# Fitting a minibinder to an archaeal glutaredoxin domain

The surface covered by the binder is a patch of loops and helices where valine, cysteine, proline and tyrosine sit among polar and charged residues. It belongs to our target, a glutaredoxin domain-containing protein from Archaea.

Target sequence: MRSTGSSRAASVMARTSSMATSESGRRHGTRRTRPLSRVREYLESADTDFLFFSQTVCPYCTLATRTLEAHGLSYTEVNLDRHEGLREAVVAETKHRTVPILFDLRGEEPVFVGGSDHLLDYL

Starting binder, three helices in 68 residues: MSKEELIKRLKKLAKKMLPGEDGEAFAESLEQQYKELGEDEFYKLAMENLEDYEEALKEAEKKRKKRR

In silico complex, binder last:
């Protein structure tokens, strides 16, 4: 709501778009009682039905996406190979090393589903 | 290993793990990633992934008489 940017196109270089007034990015319906990890940051910022962690060579990730698409569900893929240190963080938090590592984001809190075989049973 | 050999091994992996149309979709996904990453980066990442699968297979052989 509050923004110094809009009135500022006049005196300060910065701006800009009048939309800069909004405090965006908050979902307001969620309360966190635990520290945000790197994993939670991805889960909280995704706006799709599911999120899964993948890697570059991941045959069962292909199975997972085809399953989700067949159910009309959207998903966010986060490739562990493209984010330094993320694989270790995901393994430490989930105790699962094999990709895909899937989460259902449709509810208030993320639900750890597991791998592609678990997804088939889950749906 | 050479990039040509890597491609062959990735295709063998796909056939072992994903029969039919799923294997073809996997191969298309790899080609798309190759285009996005470029040859050198794709090769590096794919090599690392393949080594991880080979390590996992060695562990499974140690437990071959069990499930898992």
């Amino acid at each position: 709501m509050r923004s110094t940017g809009s009135s500022r196109a006049a005196s300060v270089m910065a701006r800009t778009s009048s939309m800069a007034t909004s405090e965006s990015g908050r979902r307001h319906g969620t309360r966190r009682t635990r520290p945000l990890s790197r994993v939670r940051e991805y889960l909280e910022s995704a706006d799709t039905d599911f999120l899964f962690f993948s890697q570059t060579v991941c045959p069962y990730c292909t199975l997972a996406t085809r399953t989700l698409e067949a159910h009309g569900l959207s998903y966010t893929e986060v490739n562990l190979d493209r984010h330094e240190g993320l694989r270790e963080a995901v393994v430490a938090e989930t105790k699962h090393r094999t990709v895909p590592i899937l989460f259902d984001l449709r509810g208030e809190e993320p639900v750890f589903v597991g791998g592609s075989d678990h997804l088939l049973d889950y749906l | 290993m050479s990039k040509e050999e890597l491609i062959k091994r990735l295709k063998k992996l796909a056939k072992k793990m994903l029969p039919g149309e799923d294997g073809e979709a996997f191969a298309e996904s790899l080609e798309q990633q190759y285009k996005e990453l470029g040859e050198d980066e794709f090769y590096k990442l794919a090599m690392e992934n393949l080594e991880d699968y080979e390590e996992a297979l060695k562990e499974a052989e140690k437990k071959r008489k069990k499930r898992r």

However believable, the structures and binding outcomes here are computed, not measured. Each candidate edits the template, the best binder so far, and is compared with it.

## The central patch

Problem: What does leucine 10 to asparagine do in the first helix?

Solution: The candidate greatly underperforms in silico. Leu10 rests against target Val57, and the edited binder cannot be placed reliably, suggesting that this template depends on that nonpolar support.

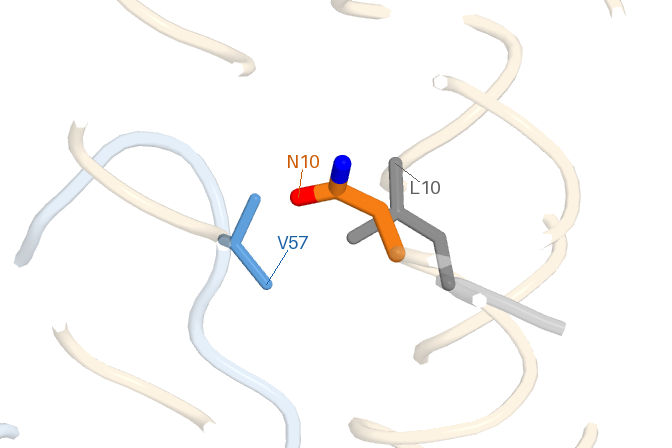
Leucine 10 to asparagine near target Val57, with the old side chain gray, the new one orange and the target blue. Here and below, any dashes link polar atoms that lie close in one sampled model; a bond that most other predictions lack is treated as absent in the text.

Problem: What about phenylalanine 42 to glutamate, in the third helix?

Solution: It also underperforms by far. The ring lies against target Thr56; with a carboxylate there, no dependable binding position emerges, perhaps because charge is costly to bury.

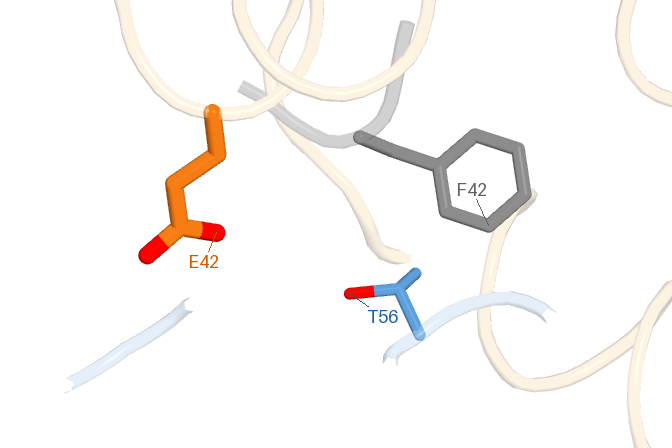
Phenylalanine 42 to glutamate near target Thr56.

Problem: How do phenylalanine 26 to valine (second helix) and tyrosine 53 to leucine (third) fare together?

Solution: They underperform. Phe26 covers target Val57, Cys58, Pro59 and Thr62, while binder Tyr53 hydrogen-bonds to Val57's backbone. Leucine's side chain cannot make that bond, though uncertain placement leaves the new contacts unknown.

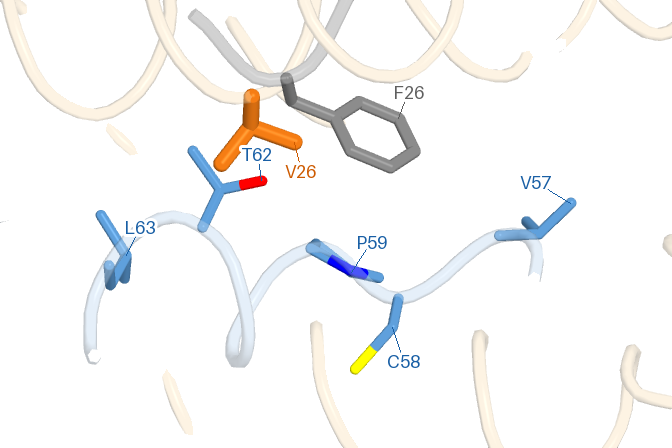
Phenylalanine 26 to valine near target Val57, Cys58, Pro59 and Thr62.

Problem: What follows from leucine 10 to serine, methionine 17 to lysine, leucine 18 to lysine and glutamate 36 to phenylalanine?

Solution: The candidate underperforms heavily, with no trustworthy placement. Glu36 only grazes target Arg82, but the other three supply nonpolar contacts across target Val57, Pro59 and Tyr60. Making them polar may hurt, although no edit is isolated.

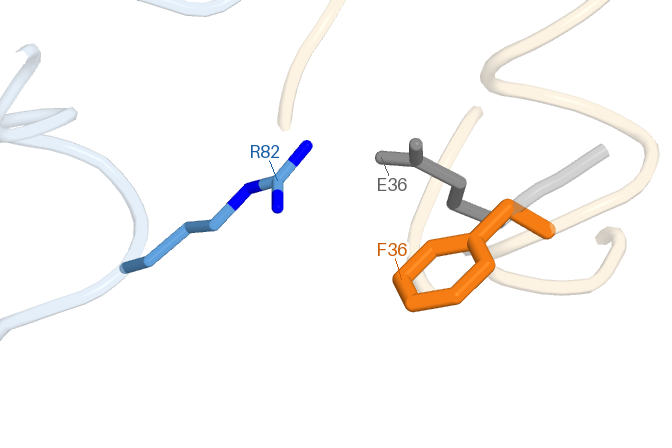
Glutamate 36 to phenylalanine near target Arg82.

Problem: And leucine 18 to valine alone, in the loop after the first helix?

Solution: It underperforms sharply in silico, and its position on the target is unresolved. Leu18 reaches target Pro59 and Tyr60; valine, though also nonpolar, may be too short.

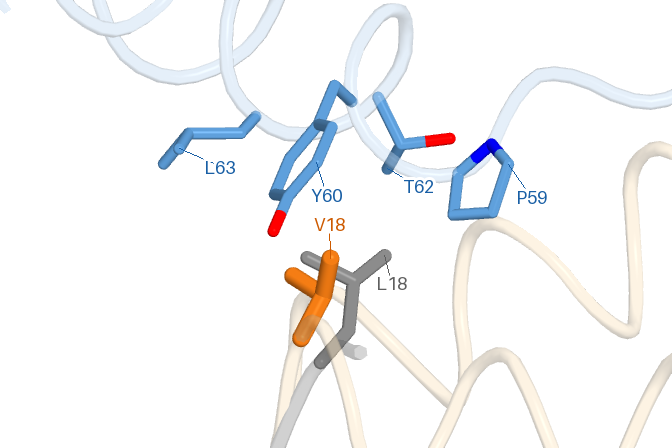
Leucine 18 to valine near target Pro59 and Tyr60.

## Polar contacts around the patch

Problem: Early in the second helix, what does aspartate 22 to asparagine do?

Solution: It far outperforms the template in silico and replaces it. A salt bridge to target Arg66 becomes a hydrogen bond with packing. Binder Glu21 also loses its bridge to Arg66, while binder Tyr53 gains a hydrogen bond to target Gln55. Apparently this arginine needs no acidic partner.

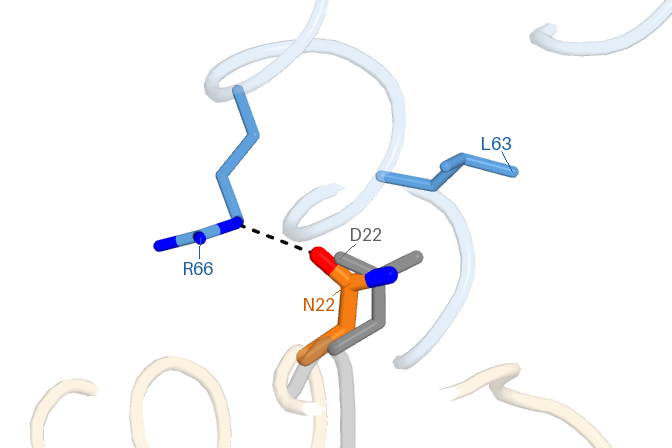
Aspartate 22 to asparagine near target Leu63 and Arg66.

Problem: What if leucine 13 to valine, in the first helix, accompanies tyrosine 53 to arginine?

Solution: The pair underperforms by a wide margin. Both positions let go of target Pro59, and Arg53 bonds to the backbone of target Val99, abandoning Gln55 and Val57. Uncovering the central patch is a plausible cause.

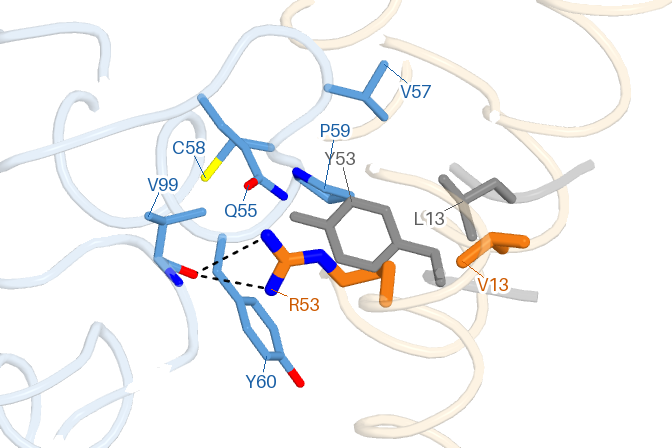
Tyrosine 53 to arginine and leucine 13 to valine near target Gln55, Val57, Pro59 and Val99.

Problem: Does glutamate 59 to arginine, in the third helix, matter?

Solution: Yes, it outperforms and is carried forward. Neither side chain holds a steady target contact here, although binder Ala25 gains one with target Arg66. The contacts offer no clear explanation.

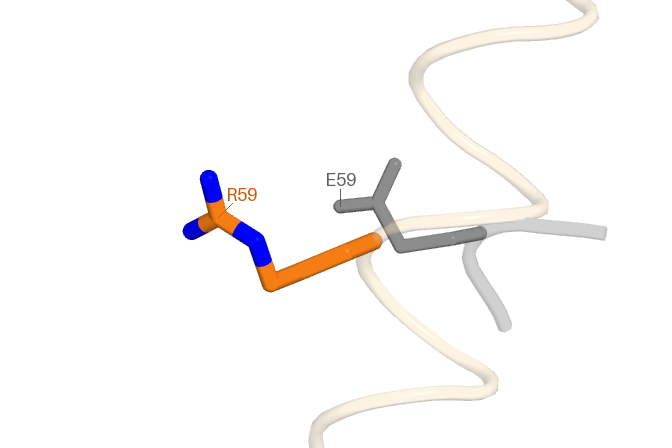
Glutamate 59 to arginine, with no target residue close enough to draw.

Problem: How about asparagine 22 to tyrosine with phenylalanine 42 to tyrosine?

Solution: This candidate greatly underperforms. Tyr22 leans on target Leu63 and Arg66 without the hydrogen bond, and Tyr42 stays on target Thr56. Binder Leu13, Ala25 and Leu30 lose contacts, so the added bulk may disturb the fit.

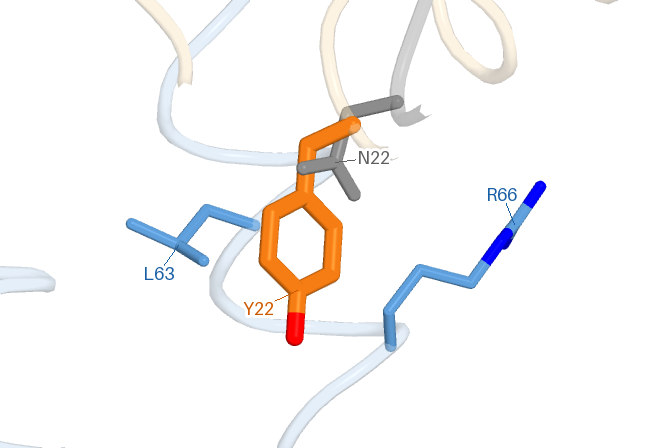
Asparagine 22 to tyrosine near target Leu63 and Arg66.

Problem: What comes of glycine 20 to alanine, asparagine 22 to isoleucine, aspartate 52 to arginine and tyrosine 53 to asparagine?

Solution: Together they outperform in silico, and all enter the template. The binder shifts: Ile22 trades the bond to target Arg66 for packing against Thr62 and Leu63, while Ala20 has no lasting contact. Asn53 gives up the ring's packing but keeps its hydrogen bonds to target Gln55 and Val57.

Previously unengaged, position 52 now bonds to the backbone of target Arg97, despite nearby positive charges, and binder Glu55 forms a salt bridge with that arginine. No single edit can take the credit.

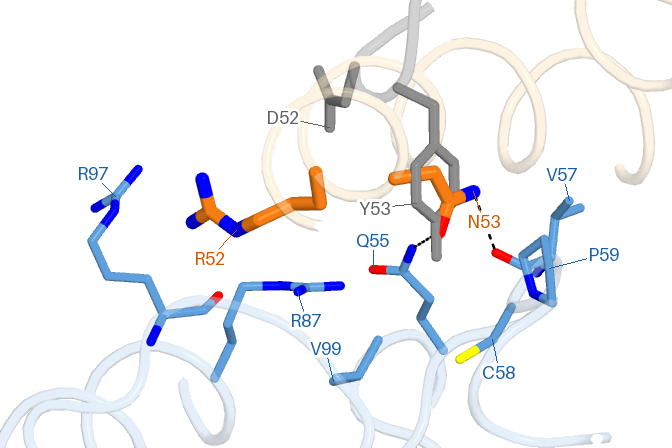
Tyrosine 53 to asparagine and aspartate 52 to arginine near target Gln55, Val57, Arg87 and Arg97.

Problem: On this template, what do leucine 10 to asparagine and glutamate 55 to alanine do?

Solution: The candidate roughly ties, so the template stays. Asn10 only brushes target Val57, and Ala55 loses the bridge to target Arg97. Leu10 may matter less since the binder shifted.

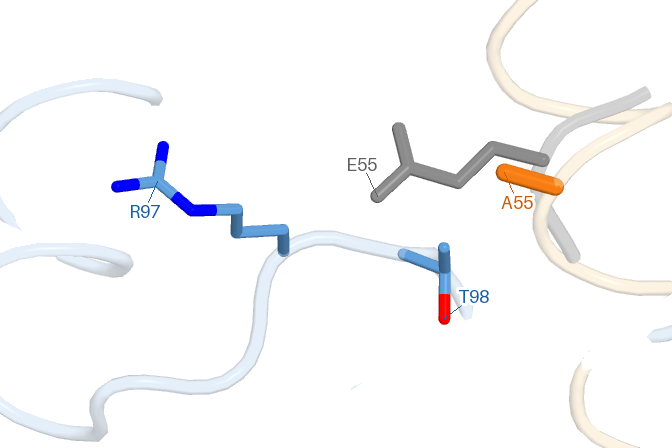
Glutamate 55 to alanine near target Arg97 and Thr98.

## The faces of the second and third helices

Problem: Where do isoleucine 22 to valine, leucine 45 to tyrosine, alanine 60 to lysine and lysine 63 to arginine lead?

Solution: The combination underperforms. Each position keeps its partners, with Val22 adding target Arg66 and Lys60 adding target Asp117. Binder Asn49 loses hydrogen bonds to target Gln55 and Val57, but it does so in the preceding tie too, leaving the cause unclear.

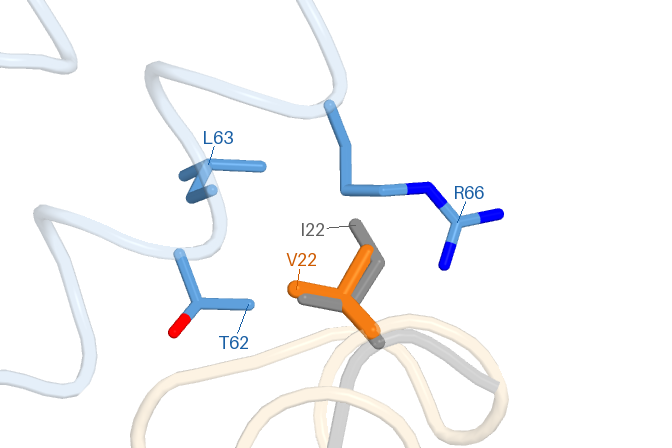
Isoleucine 22 to valine near target Thr62, Leu63 and Arg66.

Problem: What about leucine 18 to glutamate with asparagine 53 to serine?

Solution: In silico, they underperform severely. Ser53 preserves the hydrogen bonds to target Gln55 and Val57, whereas Glu18 leaves target Pro59. Given the valine result, losing Leu18 is the likelier cause.

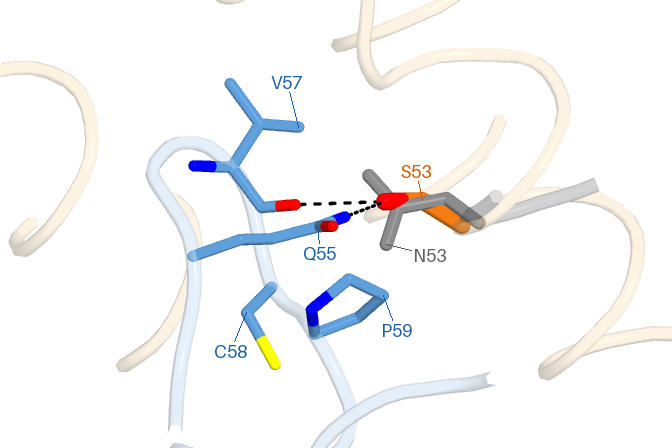
Asparagine 53 to serine near target Gln55, Val57 and Pro59.

Problem: What does leucine 45 to phenylalanine do in the third helix?

Solution: It performs about the same and is not kept. Either side chain lies against target Thr56 and Asp81, suggesting room for a ring but little reward.

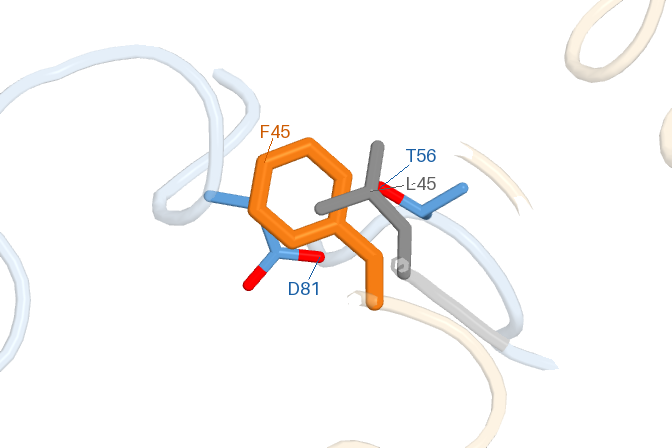
Leucine 45 to phenylalanine near target Thr56 and Asp81.

Problem: How does the second helix take leucine 30 to tyrosine and leucine 37 to arginine?

Solution: The candidate underperforms by far. Tyr30 still meets target Val57, but position 37, once a glancing contact, now brings positive charge near target Arg82. Repulsion may contribute, as may binder Ile22 leaving target Thr62 and Leu63.

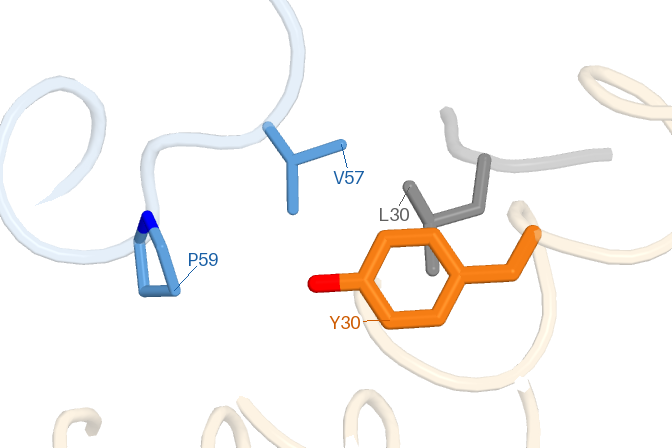
Leucine 30 to tyrosine near target Val57 and Pro59.

Problem: And serine 29 to glutamine, in the same helix?

Solution: It comes out about level and is left behind. The longer side chain hydrogen-bonds to target Thr62, which serine scarcely reaches. That bond may merely replace one with water.

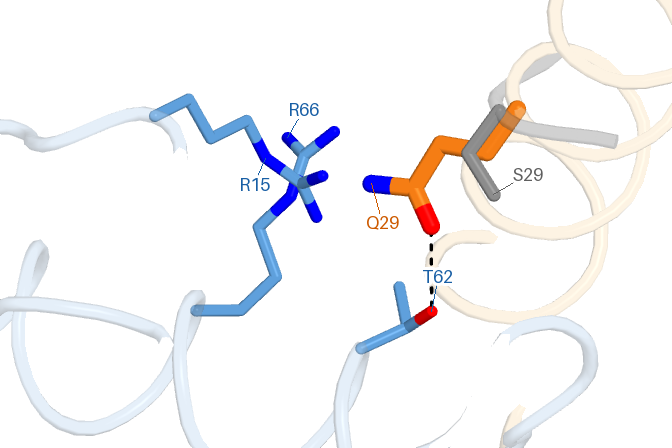
Serine 29 to glutamine near target Arg15, Thr62 and Arg66.

Problem: What happens with phenylalanine 26 to tyrosine?

Solution: It outperforms in silico and becomes the template. The ring keeps target Cys58, Pro59 and Thr62 but releases Val57. Binder Gln33 moves its hydrogen bond from the backbone of target Thr56 to that of Val57, and binder Arg52 settles against target Arg87. The hydroxyl shows no bond to the target, so the benefit may be indirect.

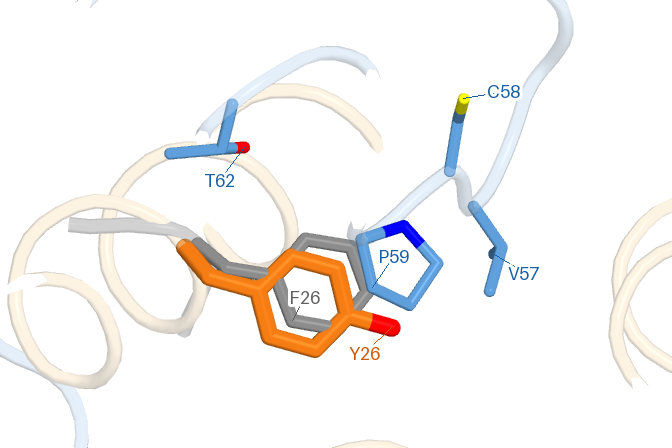
Phenylalanine 26 to tyrosine near target Val57, Cys58, Pro59 and Thr62.

Problem: What results from leucine 10 to asparagine with lysine 63 to arginine?

Solution: The pair outperforms, and both edits stay. Asn10 retains only a faint contact with target Val57. Lys63 touches target Asp117 and bridges to Asp121; Arg63 bridges to both and hydrogen-bonds to target His118. Its broad guanidinium group plausibly suits this acidic patch, though neither edit is tested alone here.

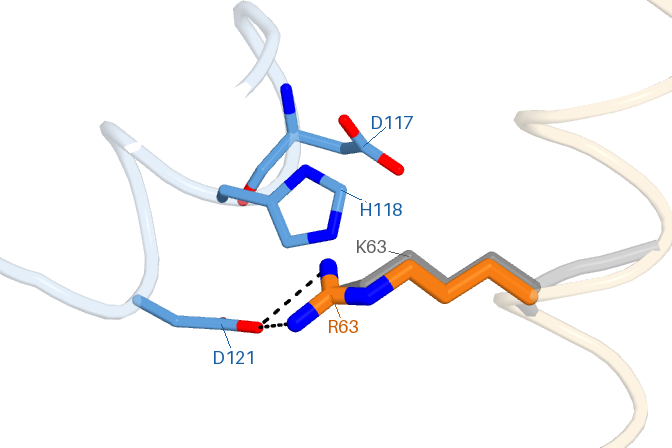
Lysine 63 to arginine near target Asp117, His118 and Asp121.

## The whole interface

This last candidate is the best overall, far outperforming the starting binder in silico with a confidently predicted interface.

Final sequence: MSKEELIKRNKKLAKKMLPAEIGEAYAESLEQQYKELGEDEFYKLAMENLERNEEALKRAEKRRKKRR

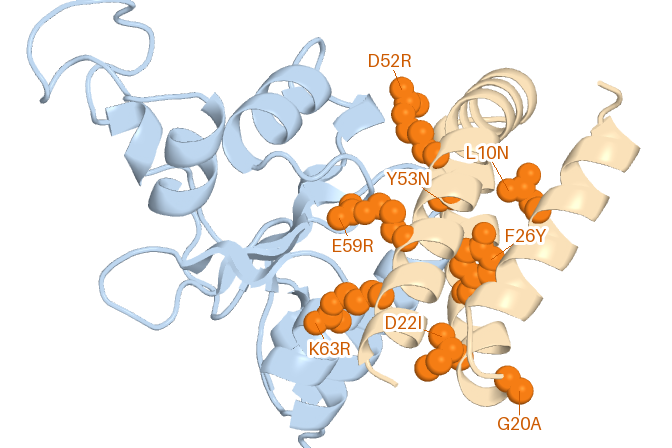
The final complex, with the target pale blue, the binder pale orange and side chains that differ from the start as orange spheres.

The predictions favor nonpolar cover for target Val57, Pro59 and Tyr60, supplied by binder Met17, Leu18, Leu30, Phe42 and an aromatic ring at position 26, preferably tyrosine. Alongside it, the amides of binder Gln33, Asn49 and Asn53 hydrogen-bond to the target loop from Gln55 to Val57.

At the edges, they favor a neutral, medium-sized side chain at binder position 22 and arginines at 59 and 63. In the final model, Arg59 bonds to target His96 and Thr98, while Arg63 spans target Asp117 and Asp121. Binder position 45 accepts leucine or phenylalanine, and position 10 tolerates asparagine only in the later templates.

The predictions argue against shortening binder Leu18 or making position 42 acidic. Less certainly, because those edits come in combinations, they also disfavor charge at binder position 18, a bulky ring at 22, arginine or leucine at 53, and positive charge facing target Arg82.